# Redesigning a minibinder against a Hymenobacter STAS/SEC14 domain-containing protein

The target was a STAS/SEC14 domain-containing protein from Hymenobacter.

Target sequence: MSVAPLLPIYFENGAGRILENASGRYLYLKWSANERDTETFRALLNHVARALVRHKWSKVLAIQQVMQPLNEEELNWMLQEWLPHAMHEAGYRHGAIVLPHQVDARLTTSQLTNKAQQQAMNYQTFEEETEAATWLMHQPD

Starting binder sequence: SRELREAEAILDRYAKDPRSYDKFEREILAYAAEQGLDSDQLRRDLAFARKNAGGYAAYARRLLEIYF

Folding the sequences together gives this model.
Amino acid sequence: MSVAPLLPIYFENGAGRILENASGRYLYLKWSANERDTETFRALLNHVARALVRHKWSKVLAIQQVMQPLNEEELNWMLQEWLPHAMHEAGYRHGAIVLPHQVDARLTTSQLTNKAQQQAMNYQTFEEETEAATWLMHQPD
Amino acid sequence: SRELREAEAILDRYAKDPRSYDKFEREILAYAAEQGLDSDQLRRDLAFARKNAGGYAAYARRLLEIYF
């Protein structure tokens, strides 16, 4: 079940789309099933960070159900560059992740969240979108 | 790490017999909690691994590498 169908689209490319949920004060990030190159991957996440800064929001709901696994380069860049930037510049603090169905994708997502928590990021993982959205809305703004 | 080697030893005791996976999970979750690790998230990940029955032991080993 999706919470997203009437939200305005902020940005979309081959890796996914970003919708704005003003009532929940969070971004809805839906990853596509497409294979993606580095440029497309980074563009999507950099737009997430820009939108968080624009709105002064601290929350992202990430839908990864059909997402291809993070590769090693993507994982390292997210942990070393993107996440510290988003946390410091945008105030990003709370991420709810609806886990991939694909085994390899679930493993690399678990690797990401485990390491991100060492940077004091508040990630939680879920099997279903509505549960993730409910949890995320209860986090501090 | 020492913690990973201990966790892998626990898995190795149970890995070849699916009837032992409940014992593995009880032991590994207790060990994770003792080490201050996120045993609740590990529990959820292991529950998913059980649904992928053809690959439980391999999936569990990758999870141990992540958590320990």

Every structure and binding outcome here is a prediction from a computed model of the interface, and none was measured.

## Positions on binder helices 3 and 4

Step 1 was R44E + F48L, and predicted binding went down relative to the starting design. Both changes lay on binder helix 3, where one reversed a charge and the other replaced an aromatic ring with a smaller aliphatic group. Neither design had a reliable modelled placement on the target, so no contact could explain the drop. The pair was discarded.

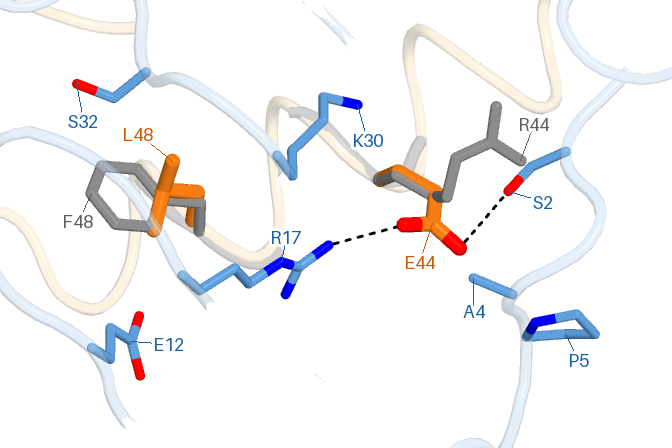
R44E + F48L, with the old binder laid onto the new pose near target Glu12, Arg17 and Lys30; in all close-ups, old side chains are gray, new ones orange and target residues blue. The close-ups each come from a single predicted structure, whose polar contacts are dashed; a bond that most other predictions lack is treated as absent in the text.

With F48E in place at step 2, predicted binding was weaker than for the starting design. A carboxylate replaced the binder's hydrophobic ring, but the position of the binder remained too uncertain to say what either side chain touched.

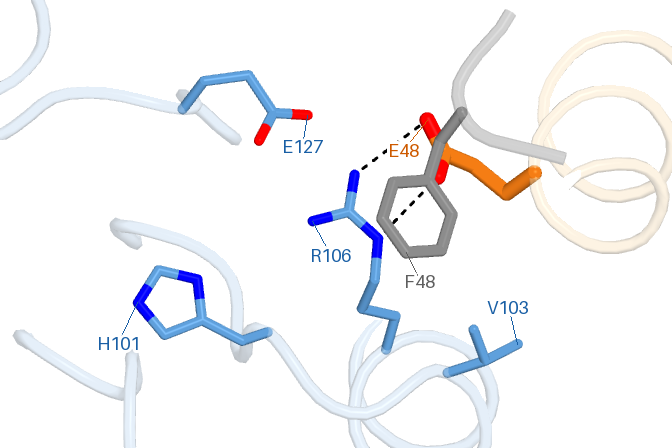
F48E, shown with target His101, Val103, Arg106 and Glu127.

Step 3 tested I66K, and the predicted outcome was a loss of affinity. This put a flexible, charged side chain in place of a branched hydrophobic one on binder helix 4. Again there was no trustworthy arrangement to interpret, and the starting design stayed.

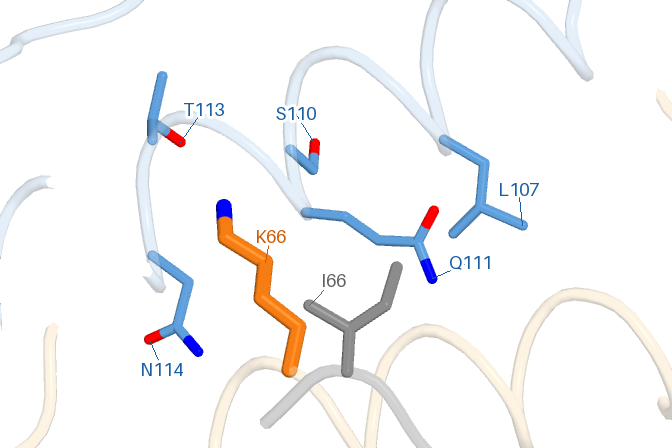
I66K, shown with target Leu107, Ser110, Gln111, Thr113 and Asn114.

At step 4, A49L sent predicted binding sharply up. The binder now took a definite position, with Leu49 on its helix 3 just brushing target Val103 and Leu107. Leucine reaches farther than alanine and may have helped cover this hydrophobic patch on a target helix, although such light contact hardly accounted for the size of the gain. The A49L variant became the best design so far.

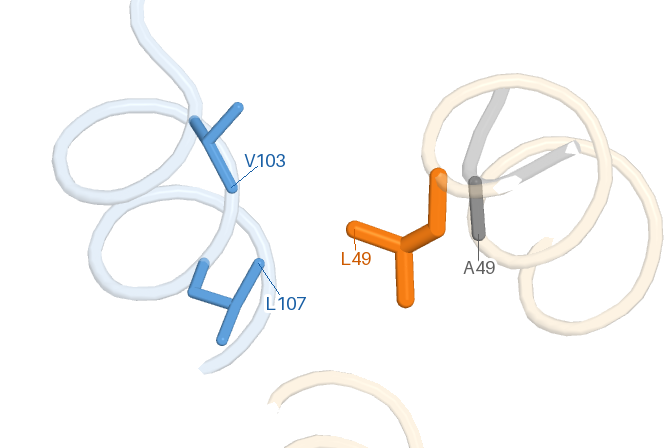
A49L, shown with target Val103 and Leu107.

With Y59K added at step 5, predicted binding was weaker than for the best design so far. On binder helix 4, Tyr59 had rested against target Val103 and Leu107. Lysine kept the Val103 contact and formed a salt bridge with target Asp104, but let go of Leu107. Binder Gln41 also moved its hydrogen bond from target Thr113 to Thr125, while binder Arg44 lost its bond to the Thr125 backbone and drew away from target Arg106. The salt bridge apparently did not repay these losses, and the change was set aside.

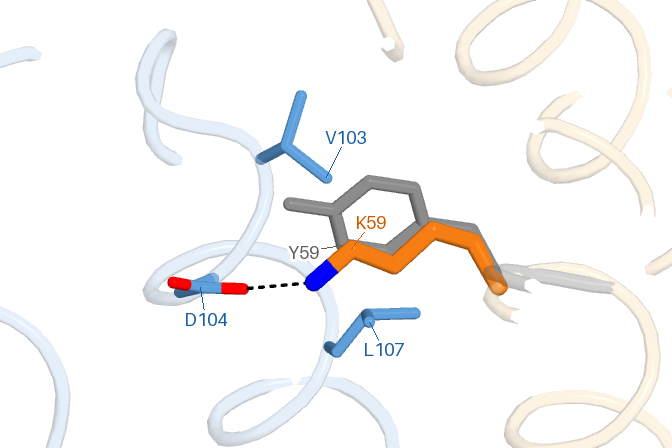
Y59K, shown with target Val103, Asp104 and Leu107.

Step 6, F48M, brought a large predicted loss of affinity. Binder Phe48 had lain against target His101, Val103 and Arg106, and with methionine the binder no longer settled into a reliable position. Since methionine is also hydrophobic, the broad, rigid shape of the ring probably mattered. Phe48 stayed.

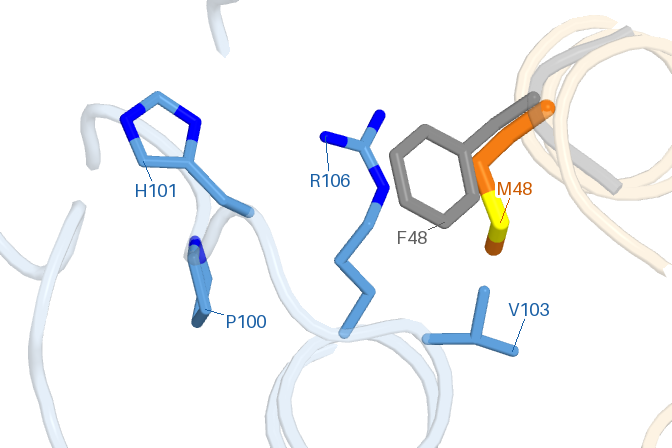
F48M, shown with target Pro100, His101, Val103 and Arg106.

## Position 33 on binder helix 2

At step 7, A33R lowered predicted binding. Neither alanine nor arginine made lasting contact with the target from this position. The only difference at the interface was that binder Arg44 no longer sat close to the like-charged target Arg106, which would not ordinarily be a penalty. The contacts left the result unexplained, and Ala33 was retained.

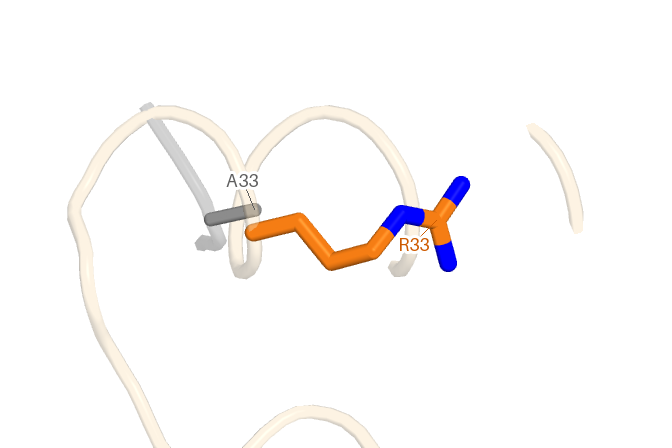
A33R, with no target residue close enough to be drawn.

## Around target Leu107, Arg106 and Thr125

With R62V in place at step 8, the binder was predicted to bind more weakly than the best design so far. Arg62 on binder helix 4 had paired with target Asp104 while also lying against target Leu107. Valine preserved the hydrophobic contact but could not form the salt bridge, the likeliest cause of the drop. Binder Arg44 again moved away from target Arg106. The change was not kept.

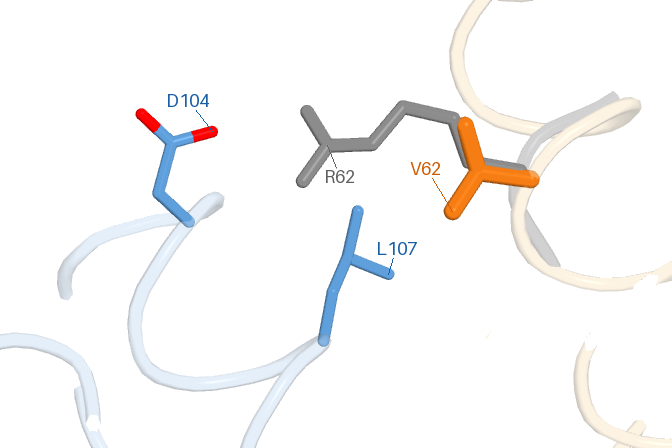
R62V, shown with target Asp104 and Leu107.

Step 9 tested R44N, with essentially no change in predicted affinity. Binder Arg44 had hydrogen-bonded to Thr125 on a target strand, including its backbone, at the cost of sitting near the positive target Arg106. The shorter, neutral asparagine lost those bonds and only grazed Arg106, and binder Phe48 slipped off target His101. Relief of charge repulsion may have offset the lost contacts. With nothing gained, Arg44 stayed.

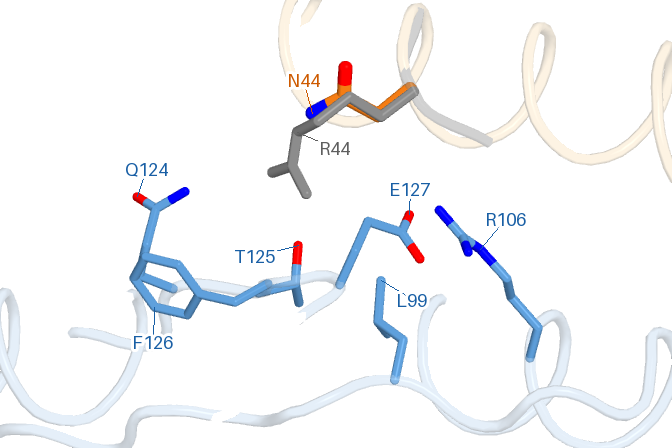
R44N, shown with target Arg106, Gln124, Thr125 and their neighbours.

At step 10, L49E + Y67T sent predicted binding steeply down. Binder Leu49 had lightly touched target Val103 and Leu107, as had Tyr67, near the binder's C-terminus, with target Ser110 and Asn114. The variant had no dependable placement. A carboxylate beside the hydrophobic patch was a plausible cause, but its effect could not be separated from removal of the tyrosine ring. Both changes were dropped.

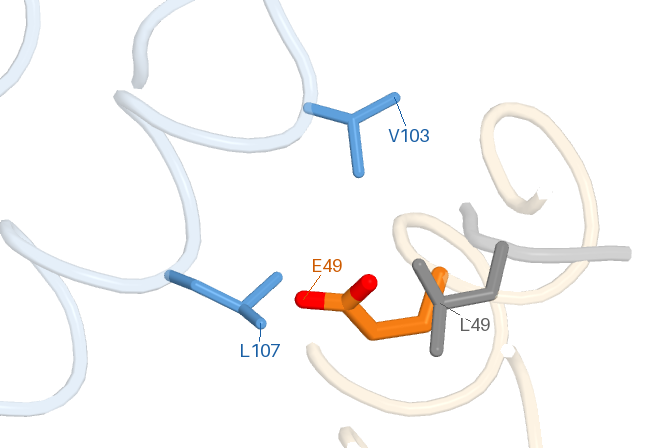
L49E + Y67T, with the variant laid onto the earlier design's pose, showing position 49 beside target Val103 and Leu107.

With R44E alone at step 11, predicted binding was weaker than for the best design so far. Glutamate might have been expected to pair with target Arg106, but it made only glancing contact and gave up arginine's hydrogen bonds to target Thr125. Binder Gln41 switched from target Thr113 to Thr125, apparently without making up the difference. An opposite charge nearby did not ensure a salt bridge, and the change was rejected.

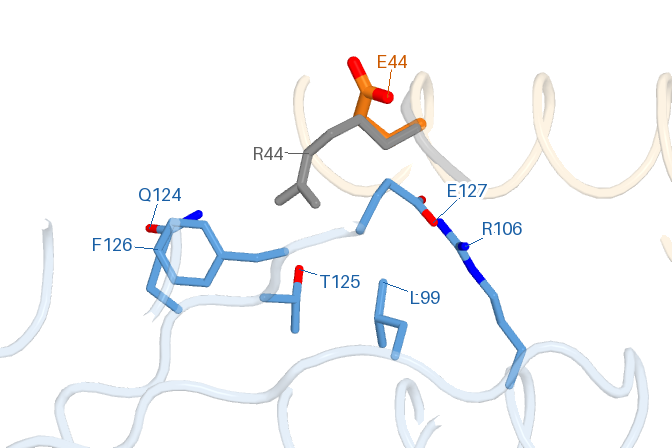
R44E, shown with target Arg106, Thr125, Glu127 and their neighbours.

Step 12, F48Y, gave a predicted loss of affinity. Tyrosine kept the binder ring's contacts with target His101, Val103 and Arg106 and added a hydrogen bond to the His101 backbone. Binder Gln41 also came to rest on target Thr125, and binder Arg44 moved away from Arg106. These contacts looked favorable and did not explain the loss, though partly burying a hydroxyl can cost more than its hydrogen bond returns. Phenylalanine remained.

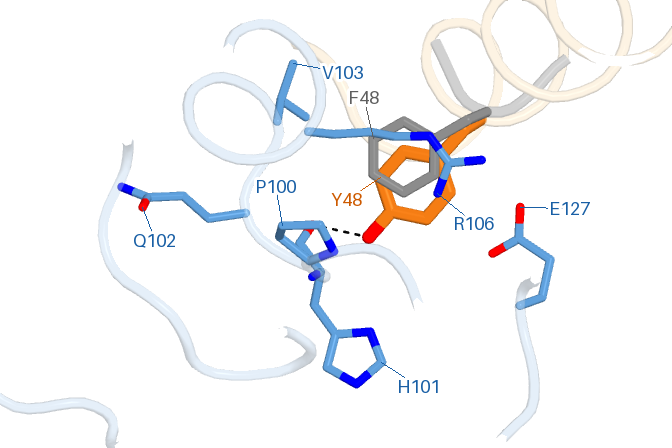
F48Y, shown with target His101, Val103, Arg106 and their neighbours.

At step 13, R44Q made predicted binding fall sharply. Glutamine removed the like-charge pairing with target Arg106 and kept a hydrogen bond to target Thr125, though not the one to its backbone. Binder Ile66 gained contact with target Ser110. The lost backbone bond could not by itself explain the fall, since asparagine had lost it too with no net predicted penalty. Arg44 was kept.

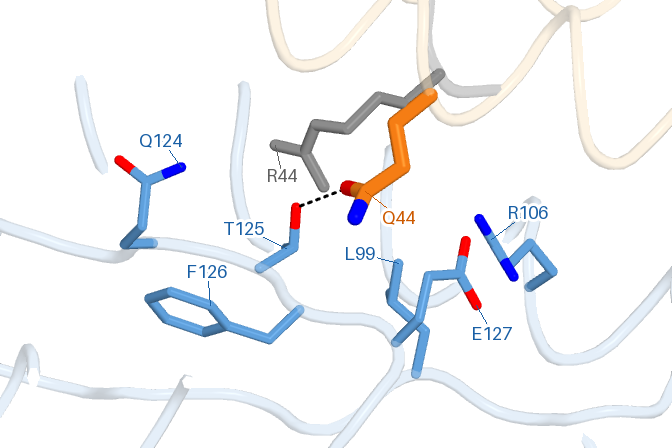
R44Q, shown with target Arg106, Thr125, Phe126 and their neighbours.

## Binder helices 3 and 4 and the loop before them

With L42F in place at step 14, predicted binding was stronger than for the best design so far. Neither side chain at this helix 3 position touched the target consistently. Elsewhere, binder Phe48 lost contact with target His101, and binder Leu63 with target Leu107, so the contacts offered no reason for the gain. The larger ring may have altered packing within the binder. L42F was carried forward with A49L.

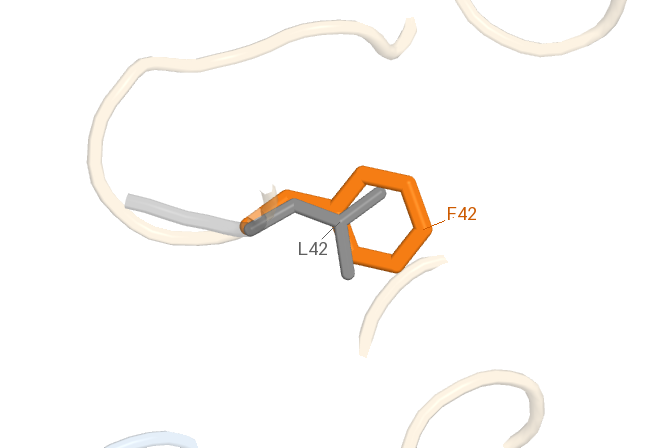
L42F, with no target residue close enough to be drawn.

Step 15 tried I66K on this new background, and the predicted outcome was a large loss of affinity. Binder Ile66 had nestled against target Leu107 and Gln111, and with lysine the model no longer placed the binder reliably. This suggested that the site needed compact hydrophobic bulk and was a poor place for a positive charge. Ile66 stayed.

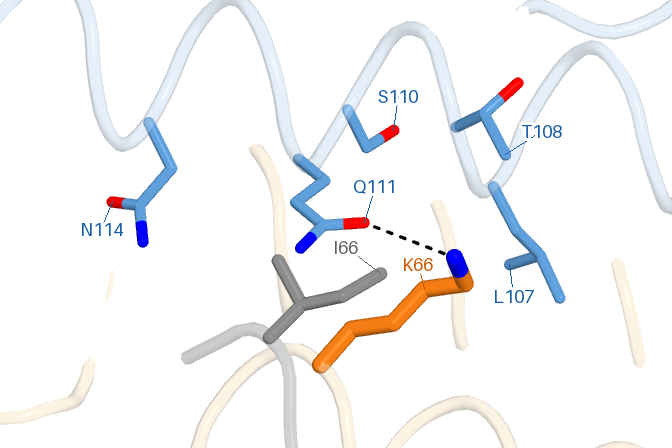
I66K, shown with target Leu107, Thr108, Ser110, Gln111 and Asn114.

At step 16, D38L + Y59K raised predicted binding. Position 38, in the binder loop before helix 3, made no lasting target contact as either residue. Binder Tyr59 had been lying against target Val103, Asp104 and Leu107. Lysine formed a salt bridge with Asp104 and this time held both hydrophobic neighbours, presumably through its methylene groups. Binder Gln41 gained a hydrogen bond to target Ser110, and binder Leu49 settled more fully onto Leu107.

Y59K had lowered predicted binding in step 5, when neither Phe42 nor Leu38 was present, so the gain could not be assigned to either change alone. Both joined the best design so far.

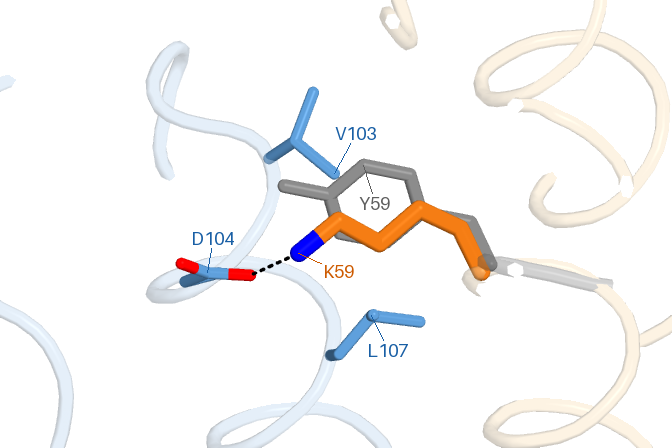
Y59K from the D38L + Y59K pair, shown with target Val103, Asp104 and Leu107.

With R44K in place at step 17, predicted binding was weaker than for the best design so far. Lysine kept the positive charge but only skimmed target Arg106, Gln124 and Thr125, without arginine's hydrogen bonds to Thr125. It seemed to retain an unhelpful charge while losing the bonds that had compensated for it. The change was discarded.

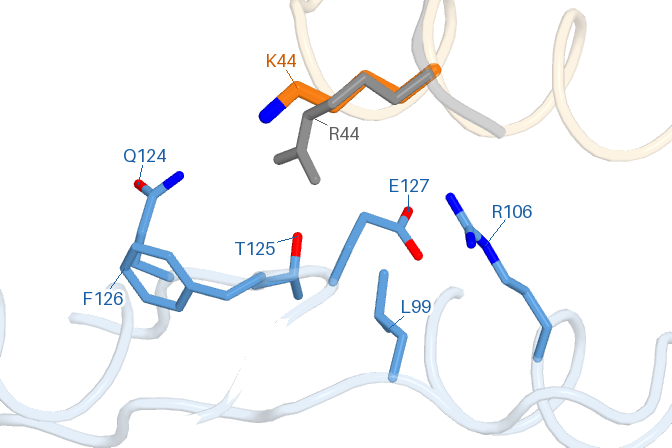
R44K, shown with target Arg106, Gln124, Thr125 and their neighbours.

Step 18 combined R44Q + L49Q, with a large predicted loss of affinity. Binder Arg44 had been bonded to target Thr125, and binder Leu49 had covered target Leu107. With both replaced, no reliable binding arrangement emerged. A polar amide would be a poor partner for Leu107, but R44Q alone had already been very unfavorable in an earlier background, so the blame could not be divided. Neither change was kept.

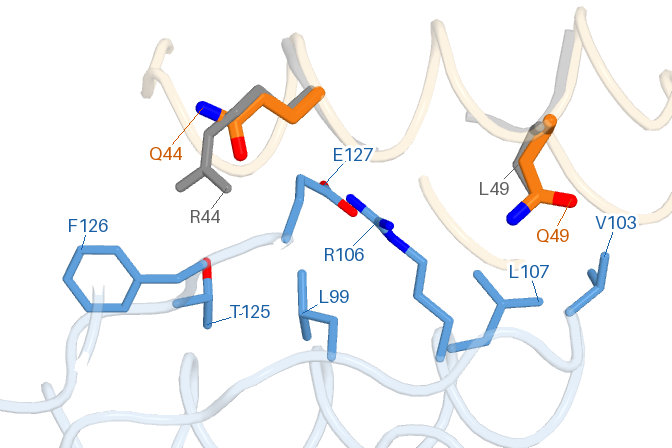
R44Q + L49Q, with the variant laid onto the earlier design's pose near target Val103, Arg106, Leu107 and Thr125.

At step 19, K59L sent predicted binding far down. Binder Lys59 had touched target Val103 and Leu107 and paired with Asp104, whereas leucine reached only Val103. Binder Leu49 also came off Leu107, binder Ala53 left Val103, and binder Arg44 moved away from target Arg106. Losing both reach and charge at position 59 appeared to loosen the surrounding hydrophobic contacts. Lys59 was retained.

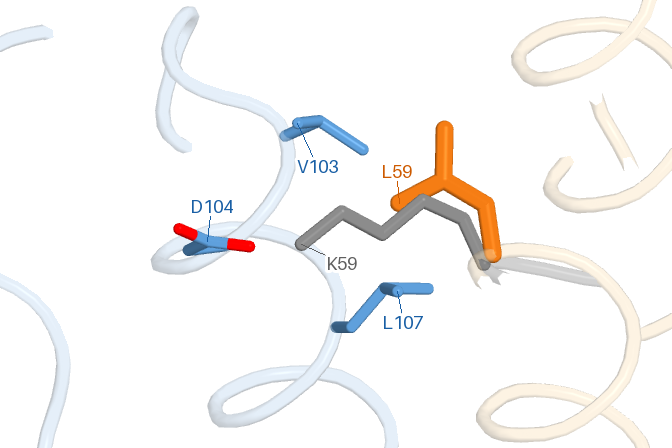
K59L, shown with target Val103, Asp104 and Leu107.

## The final design and what the target wants

The best design overall came from step 16 and carried D38L + L42F + A49L + Y59K. It had a confidently modelled interface and was predicted to bind far better than the starting design.

Final binder sequence: SRELREAEAILDRYAKDPRSYDKFEREILAYAAEQGLLSDQFRRDLAFLRKNAGGYAAKARRLLEIYF

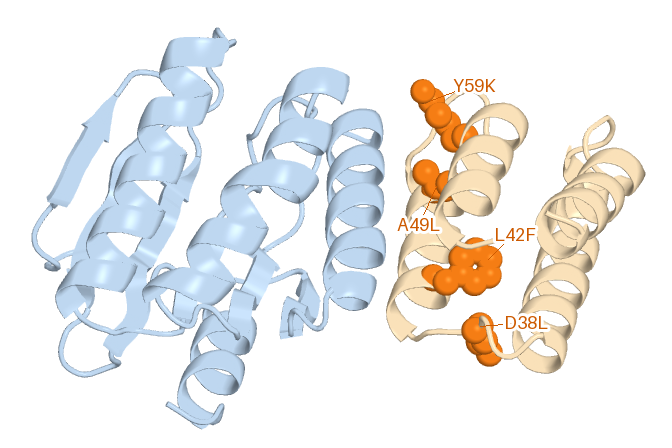
The whole final complex, with the target in pale blue, the binder in pale orange and side chains that differ from the start as orange spheres.

The predictions favored covering the target's helical patch at Val103 and Leu107. In the final model, binder Phe48, Ala53 and Lys59 lay against Val103, while binder Leu49, Lys59, Arg62, Leu63 and Ile66 gathered around Leu107. The preferred side chains were phenylalanine at 48, which also rested on target Arg106, leucine at 49, and isoleucine at 66, which also touched target Gln111 and bonded through its backbone to target Asn114.

Beside the patch, the models favored long, positive side chains that could lie along hydrophobic surface. Binder Lys59 paired with target Asp104, though its benefit appeared only in the company of Leu38 and Phe42, both without steady target contact. Arginine was preferred to valine at binder position 62, although its earlier salt bridge was absent from the final model.

On the polar side, binder Asp45 paired with target Arg106 and hydrogen-bonded to Ser110, and binder Gln41 bonded to target Ser110 and Thr113; neither position was varied. Binder Arg44 reached target Thr125 despite the nearby Arg106, and only asparagine matched it among the replacements tried.

The predictions argued against lysine at binder position 66, leucine at 59, methionine, tyrosine or glutamate at 48, and glutamate, glutamine or lysine at 44. Polar residues at 49 also looked unfavorable, though they were tested only in combination. An added hydrogen bond or salt bridge was not enough to ensure better predicted binding, and the favored designs kept the hydrophobic patch covered.